# A nanobody against Weissella acylphosphatase

The target was acylphosphatase from Weissella: MQQAVRMNVFGRVQGVGFRWAARQLAERLNIKGYVVNKDDGSVLIEAQGEQADLRKFMAQVEIGPSNGTKVHHVMISSLEVNPEHTVFKIY

The starting nanobody, numbered sequentially rather than by an antibody scheme: EVQLVESGGGLVQAGESLRLSCAASGSPSADDMFGWYRQPPGKQREGVAAIINDDIQVYAESVKGRFAISKANAKNTVYLQMNSLRPEDTAVYYCKVMDGIESYWGQGTQVTVSS

Predicted starting complex, target first:
Amino acid sequence: MQQAVRMNVFGRVQGVGFRWAARQLAERLNIKGYVVNKDDGSVLIEAQGEQADLRKFMAQVEIGPSNGTKVHHVMISSLEVNPEHTVFKIY
Amino acid sequence: EVQLVESGGGLVQAGESLRLSCAASGSPSADDMFGWYRQPPGKQREGVAAIINDDIQVYAESVKGRFAISKANAKNTVYLQMNSLRPEDTAVYYCKVMDGIESYWGQGTQVTVSS
Repeated sequence: MQQAVRMNVFGRVQGVGFRWAARQLAERLNIKGYVVNKDDGSVLIEAQGEQADLRKFMAQVEIGPSNGTKVHHVMISSLEVNPEHTVFKIY
Repeated sequence: EVQLVESGGGLVQAGESLRLSCAASGSPSADDMFGWYRQPPGKQREGVAAIINDDIQVYAESVKGRFAISKANAKNTVYLQMNSLRPEDTAVYYCKVMDGIESYWGQGTQVTVSS
């Protein structure tokens, strides 16, 4: 079953390869959507995929998707699935 | 409603091991994500390890190869085995469960690693 979430990721997450790592993870887990840096230093992710794969993606993001990142807090909310998402983009 | 109680913290010397337990009450789903987080003195809380669907483990890079997360479903208990402890592992360790998008946290257990 397809699900979608918005994740607002706070911590040492900009300028440390976070968005690149998130895309690599999304590609391995067949997650669609995007990742973007926010002006307040946080990172926004909108992620969509099969429920089990999406939960793996969320867990790895919460723990830190790569070396050099420190995720302190993630705010998660539900989204409606958008069939227009066909890849995972970095913005 | 899910309630989480951590135990197993204490004072140990560098290089020693400790095993934390997190007992969950209520009825968390087998599909829930269980995680361990820690808050070092004077710092913000950070993720340590998580287990999803009882068999998929993820770890923070700083603890890979030293810490192991596991779950005993019959007891609704999640464990964190912490080996080769270092002074920088000193923190209050929290258990977390995510049921859908809802998160529940334990009260925390203190781990202190002396050099």

All structures and binding effects described here came from computation, not from measurement.

## CDR3 and the target's strands

The first round introduced I101L in the binder's CDR3. The starting design could not be placed reliably on the target, so Ile101 had no assignable partners. The variant's affinity was estimated to be higher, and it became the parent sequence. Leu101 rested against Ser78 in a target strand. Leucine branches farther from the backbone than isoleucine and may have fitted this surface better, although there was no dependable earlier pose for comparison.

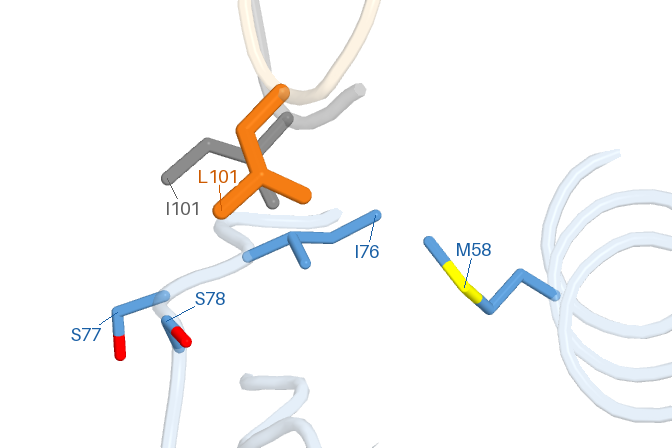
The I101L mutation near target Met58, Ile76, Ser77 and Ser78, with the old side chain in gray, the new one in orange and target residues in blue. Here and below, any dashes link polar atoms that lie close in one sampled model; a bond that most other predictions lack is treated as absent in the text.

## CDR1 and CDR2 along the helix

Round two evaluated M33I in CDR1, where methionine had touched Ala59 in a target helix. This binder was predicted to bind more strongly than the parent sequence, and the mutation was kept. Ile33 reached target Arg55 as well as Ala59, while binder Ile52 met target Lys56 and binder Met98 met target Met58. A shorter, stiffer hydrophobic side chain probably helped the neighboring loops settle against the helix.

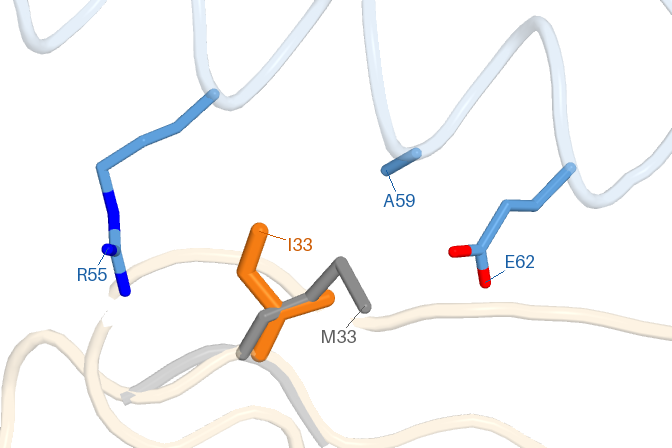
M33I beside target Arg55, Ala59 and Glu62.

Round three combined F34W+I56T. In CDR1, Phe34 had made no lasting contact with the target, while Ile56 in CDR2 had leaned on target Lys56. In the model, the pair seemed to enhance affinity greatly, and both were carried forward. Trp34 also stayed off the target, Thr56 still touched Lys56, and the new contacts of binder Ile52 and Met98 disappeared. These contacts did not explain the gain. Tryptophan may have supported the loops from within, or threonine may have better suited a charged neighbor, but the two were never tested separately.

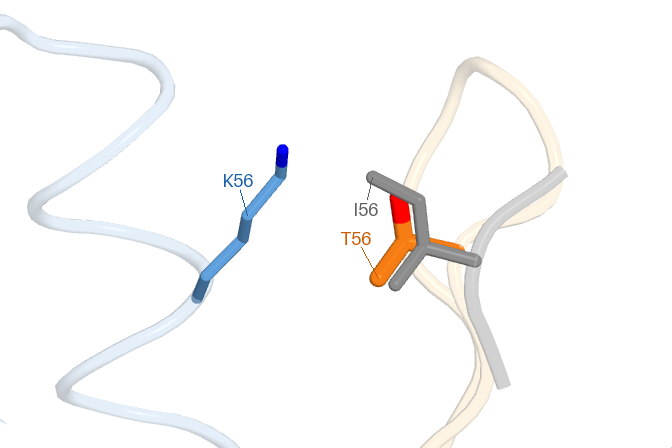
I56T beside target Lys56.

Round four tried V58Y in CDR2, where valine had sat against target Gln60 and Ile63. The mutation was a predicted loss for binding and was dropped. Tyr58 spread across Lys56, Ala59, Gln60 and Ile63, binder Ile52 shifted from Ala59 to Lys56, and binder Asp54 formed a salt bridge with Lys56. However, framework Tyr37 came away from target Glu62 and Ile63. The large ring may have gained its own contacts at the expense of the surrounding fit.

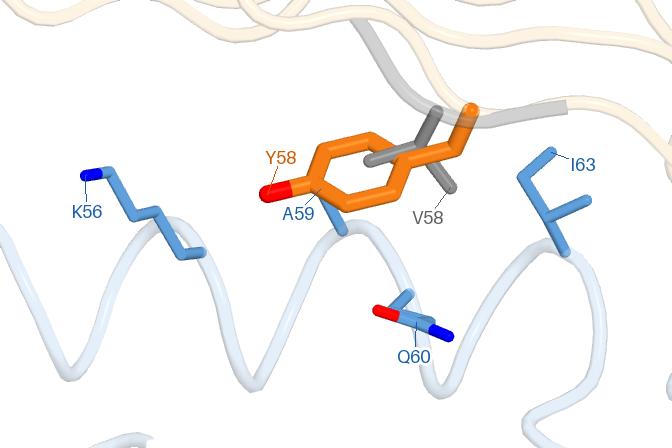
V58Y with target Lys56, Ala59, Gln60 and Ile63.

Round five made I52T+D54E in CDR2. Ile52 had packed against target Ala59, and Asp54 had lacked a regular partner. After these mutations, the binder was expected to lose affinity relative to the parent sequence, which was retained. The longer Glu54 reached target Ala52 and formed a salt bridge with Arg55, but Thr52 only grazed Arg55, Lys56 and Ala59. An exposed charge pair plausibly failed to repay the lost hydrophobic packing in this setting.

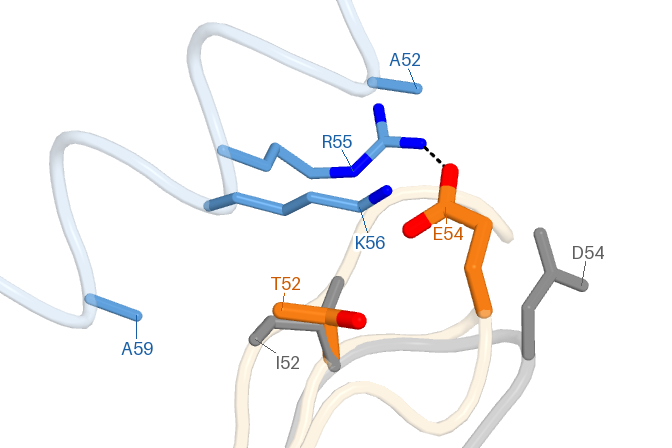
I52T+D54E with target Ala52, Arg55, Lys56 and Ala59.

## Binder position 58 and its CDR2 neighbors

Round six placed V58I on the binder, again replacing the valine that touched target Gln60 and Ile63. Computed affinity increased, and the variant became the parent sequence. Ile58 kept those partners and added Ala59, while binder Ile52 regained target Lys56. The extra carbon apparently extended the packing while preserving valine's branch at the beta carbon, next to the backbone.

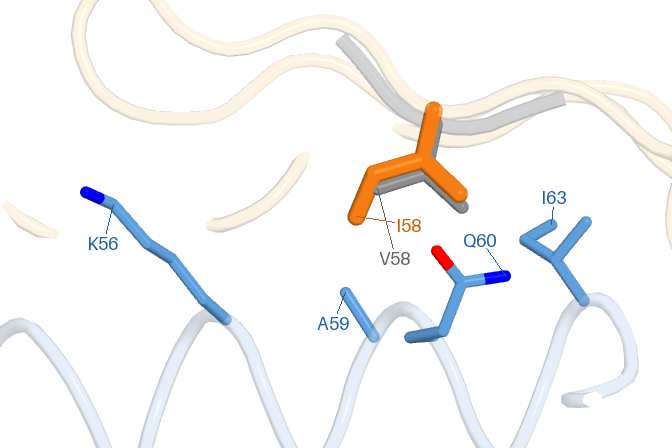
V58I with target Lys56, Ala59, Gln60 and Ile63.

Round seven tested I58Q, replacing the isoleucine that covered target Ala59, Gln60 and Ile63. The variant's affinity was estimated to be far lower than that of the parent sequence, and it was discarded. Gln58 hydrogen-bonded to the backbone of target Gln60 and Gly64 and still touched Ile63, but left Ala59. Elsewhere, binder Asp32 paired with target Arg55, Met98 moved from target Ile76 to Met58, and Thr56 and Leu101 lost target Lys56 and Ser77, respectively. A flexible polar side chain seemed a poor substitute for a compact hydrophobic one, perhaps because its hydrogen bonds merely replaced bonds to water.

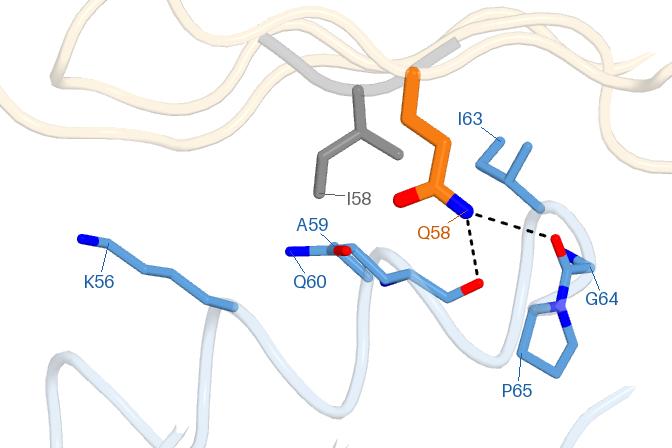
I58Q with target Lys56, Ala59, Gln60, Ile63, Gly64 and Pro65.

Round eight evaluated I52T+N53L+D54E+E102I. Ile52 had touched target Lys56 and Ala59, whereas Asn53, Asp54 and CDR3's Glu102 had no persistent partners. This binder was predicted to bind more strongly, and all four mutations entered the parent sequence. Thr52, Leu53 and Glu54 gathered around target Arg55, with Glu54 forming a salt bridge to it and touching Ala52. Binder Asp32 also packed and paired with Arg55, while Asp31 lost its backbone hydrogen bond to that residue. Binder Ile33 reached target Met58, and Ile102 stayed off the target.

Arginine offers both a hydrocarbon stem and a charged tip, and this cluster appeared to use both. Since I52T+D54E had lowered predicted affinity in round five, the difference presumably involved Leu53, Ile102 or the Ile58 acquired in between, but no single mutation could be credited.

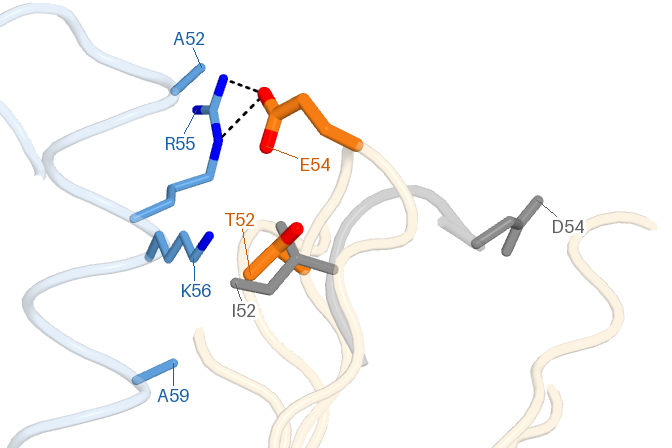
I52T+D54E with target Ala52, Arg55, Lys56 and Ala59.

Round nine made I58V, shortening the side chain that lay on target Ala59, Gln60 and Ile63. The mutation seemed to leave modelled affinity intact, and the parent sequence stayed as it was. Val58 held the same partners, and binder Tyr37 gained a hydrogen bond to target Glu62. With the remodelled CDR2, valine could reach Ala59, which may explain why isoleucine's earlier advantage had faded.

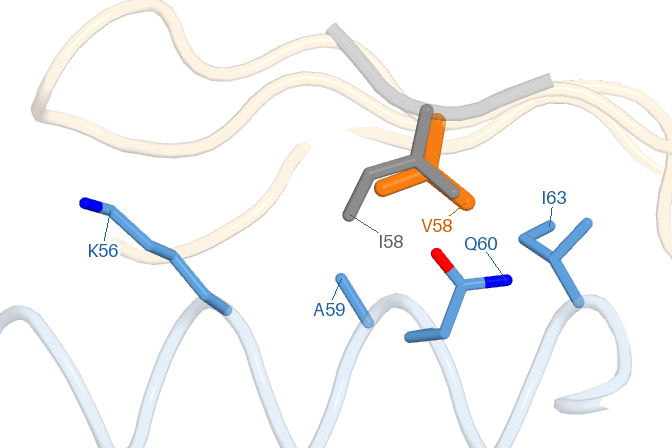
I58V with target Lys56, Ala59, Gln60 and Ile63.

Round ten tried I58L at the same site over target Ala59, Gln60 and Ile63. It was a large predicted loss for binding and was not adopted. Leu58 kept Ala59 and Gln60 but lost Ile63. Binder Asp32, Ile33 and Tyr37 also lost packing against target Arg55, Met58 and Glu62, respectively, despite hydrogen bonds gained by Asp31 and Tyr37. Because leucine and isoleucine are isomers, the result suggested that the position of the branch mattered, beyond hydrophobicity alone.

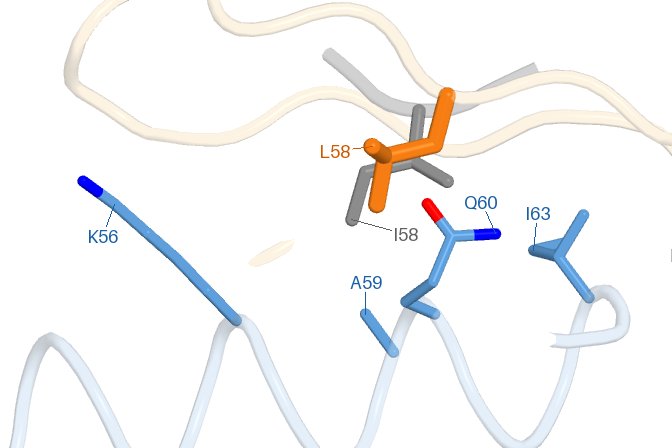
I58L with target Lys56, Ala59, Gln60 and Ile63.

Round eleven combined T52L+L53F+I58M+Y59R. Thr52 and Leu53 had flanked target Arg55, Ile58 had covered Ala59, Gln60 and Ile63, and Tyr59 had only brushed Ile63. After these mutations, the binder was expected to have much lower affinity, and the set was rejected. Leu52 moved to target Lys56, Phe53 scarcely reached Ala52, and Arg59 remained marginal. The binder's Met58 missed Ile63, and Asp32, Ile33 and Tyr37 lost the same packing as with I58L. Both the loosened cluster around Arg55 and the missing beta branch could have contributed.

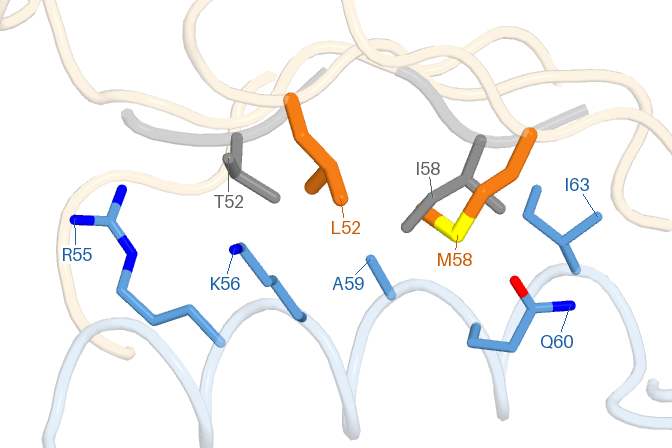
I58M+T52L with target Arg55, Lys56, Ala59, Gln60 and Ile63.

## CDR3 and the edges of CDR2

Round twelve placed T52I+D99K on the binder. Thr52 had touched target Arg55, and Asp99 in CDR3 had no stable partner. Computed affinity roughly matched that of the parent sequence, which was retained. Ile52 still packed against Arg55, and Lys99 stayed clear of the target. Binder Asp32 lost its hold on Arg55 and Ile33 left target Met58, but Asp31 gained hydrogen bonds to target Gln51 and Arg55. CDR1 may have exchanged one workable arrangement for another.

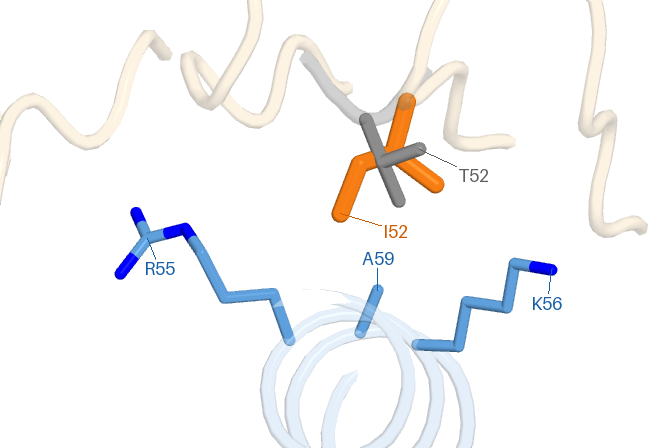
T52I with target Arg55, Lys56 and Ala59.

Round thirteen tested M98L in CDR3, where methionine had rested on Ile76 in a target strand. The variant's affinity was estimated to be far below that of the parent sequence, so Met98 stayed. Leu98 still touched Ile76 and binder Tyr37 gained a hydrogen bond to target Glu62, but Asp32 lost its packing and salt bridge with target Arg55, and Ile33 left Ala59. Leucine's branched end may have displaced CDR1 where the slender methionine could bend to fit.

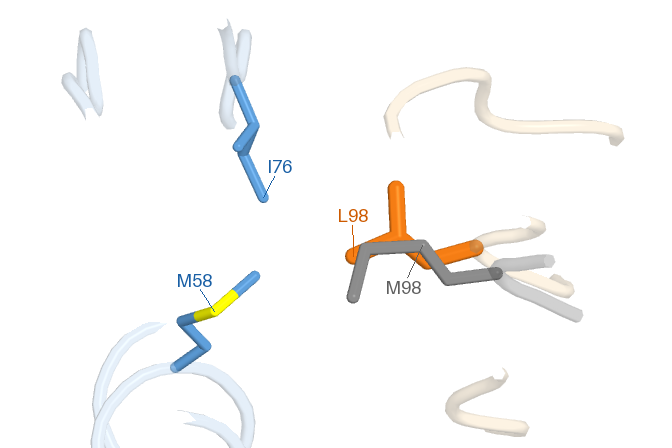
M98L with target Met58 and Ile76.

Round fourteen evaluated Q57E+I58V in CDR2. Gln57 had no consistent target contact, while Ile58 had touched Ala59, Gln60 and Ile63. This binder was predicted to bind about as strongly as the parent sequence and did not replace it. Glu57 found no partner, Val58 preserved isoleucine's contacts, and binder Asp32 lost some packing against target Arg55. The result agreed with valine's adequacy in round nine.

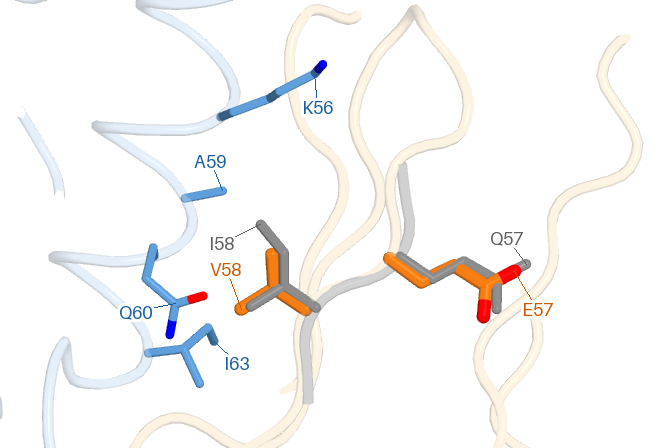
Q57E+I58V with target Lys56, Ala59, Gln60 and Ile63.

Round fifteen paired M98L+S103N in CDR3. Met98 had lain against target Ile76, and Ser103 had made no sustained contact. In the model, the pair seemed to diminish affinity, and it was set aside. Leu98 kept Ile76 and Asn103 hydrogen-bonded to the backbone of target Val74, but CDR1 suffered the same losses as with M98L alone. The predicted penalty was milder this time, so the new hydrogen bond may have offered partial compensation.

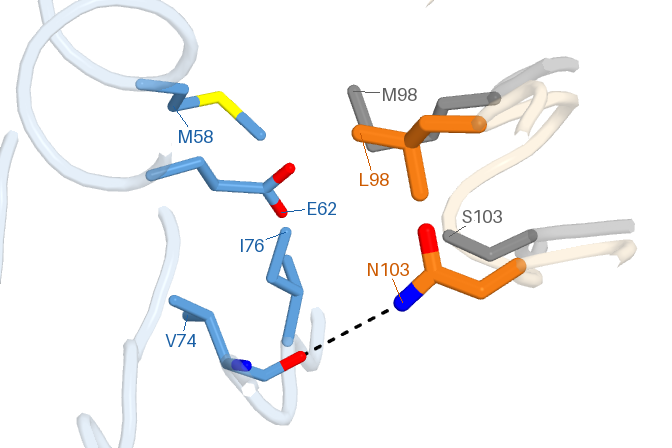
M98L+S103N with target Met58, Glu62, Val74 and Ile76.

Round sixteen made Q57E alone, replacing a glutamine that had no steady partner on the target. The mutation was predicted to be binding-neutral, and the parent sequence was unchanged. Glu57 likewise stayed out of contact, so its charge probably had little to act on.

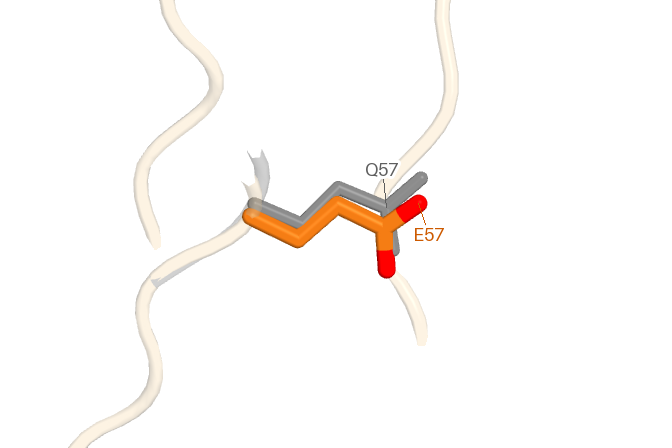
Q57E, with no target residue close enough to be drawn.

## What the target favored

The best design overall came from round eight and was predicted to bind far better than the start, now with a confidently modelled interface. It carried M33I+F34W+I52T+N53L+D54E+I56T+V58I+I101L+E102I.

Its sequence was: EVQLVESGGGLVQAGESLRLSCAASGSPSADDIWGWYRQPPGKQREGVAAITLEDTQIYAESVKGRFAISKANAKNTVYLQMNSLRPEDTAVYYCKVMDGLISYWGQGTQVTVSS

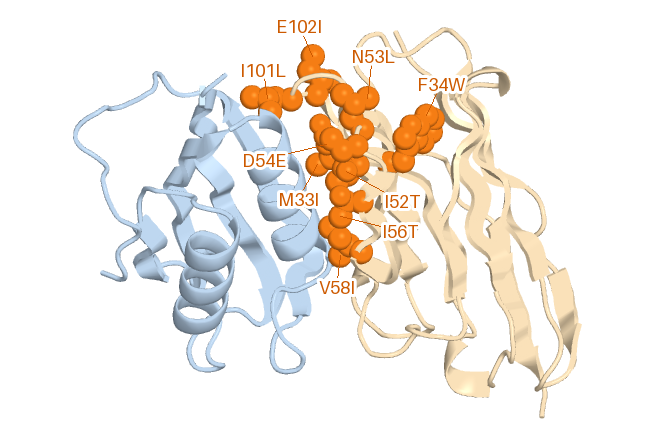
The whole final complex, with the target in pale blue, the binder in pale orange and side chains that differ from the start as orange spheres.

The predictions favored close packing along the target helix from Ala52 to Ile63. Binder position 58 did best with a beta-branched hydrophobic residue, isoleucine or valine, over Ala59, Gln60 and Ile63. Binder Ile33 covered target Arg55, Met58 and Ala59. Around Arg55, the favored arrangement combined packing from Leu53 and threonine or isoleucine at 52 with the acidic Asp32 and Glu54. Trp34 and Thr56 were favored as a pair.

On the target's strands, the models preferred flexible Met98 against Ile76, and Leu101 against Val5, Ser77 and Ser78 as well as the helix's Met58. Unmutated binder residues completed the interface: Tyr37 and Lys96 met target Glu62, Ala50 met Ile63, Glu61 met Asn67, Gln44 and Arg45 met His72, and Glu46 paired with Lys70.

The predictions argued against tyrosine, glutamine, leucine and possibly methionine at binder position 58, and against leucine at 98. They also gave little reason to add charge at position 57, or to accept a new hydrogen bond or salt bridge at the cost of existing packing.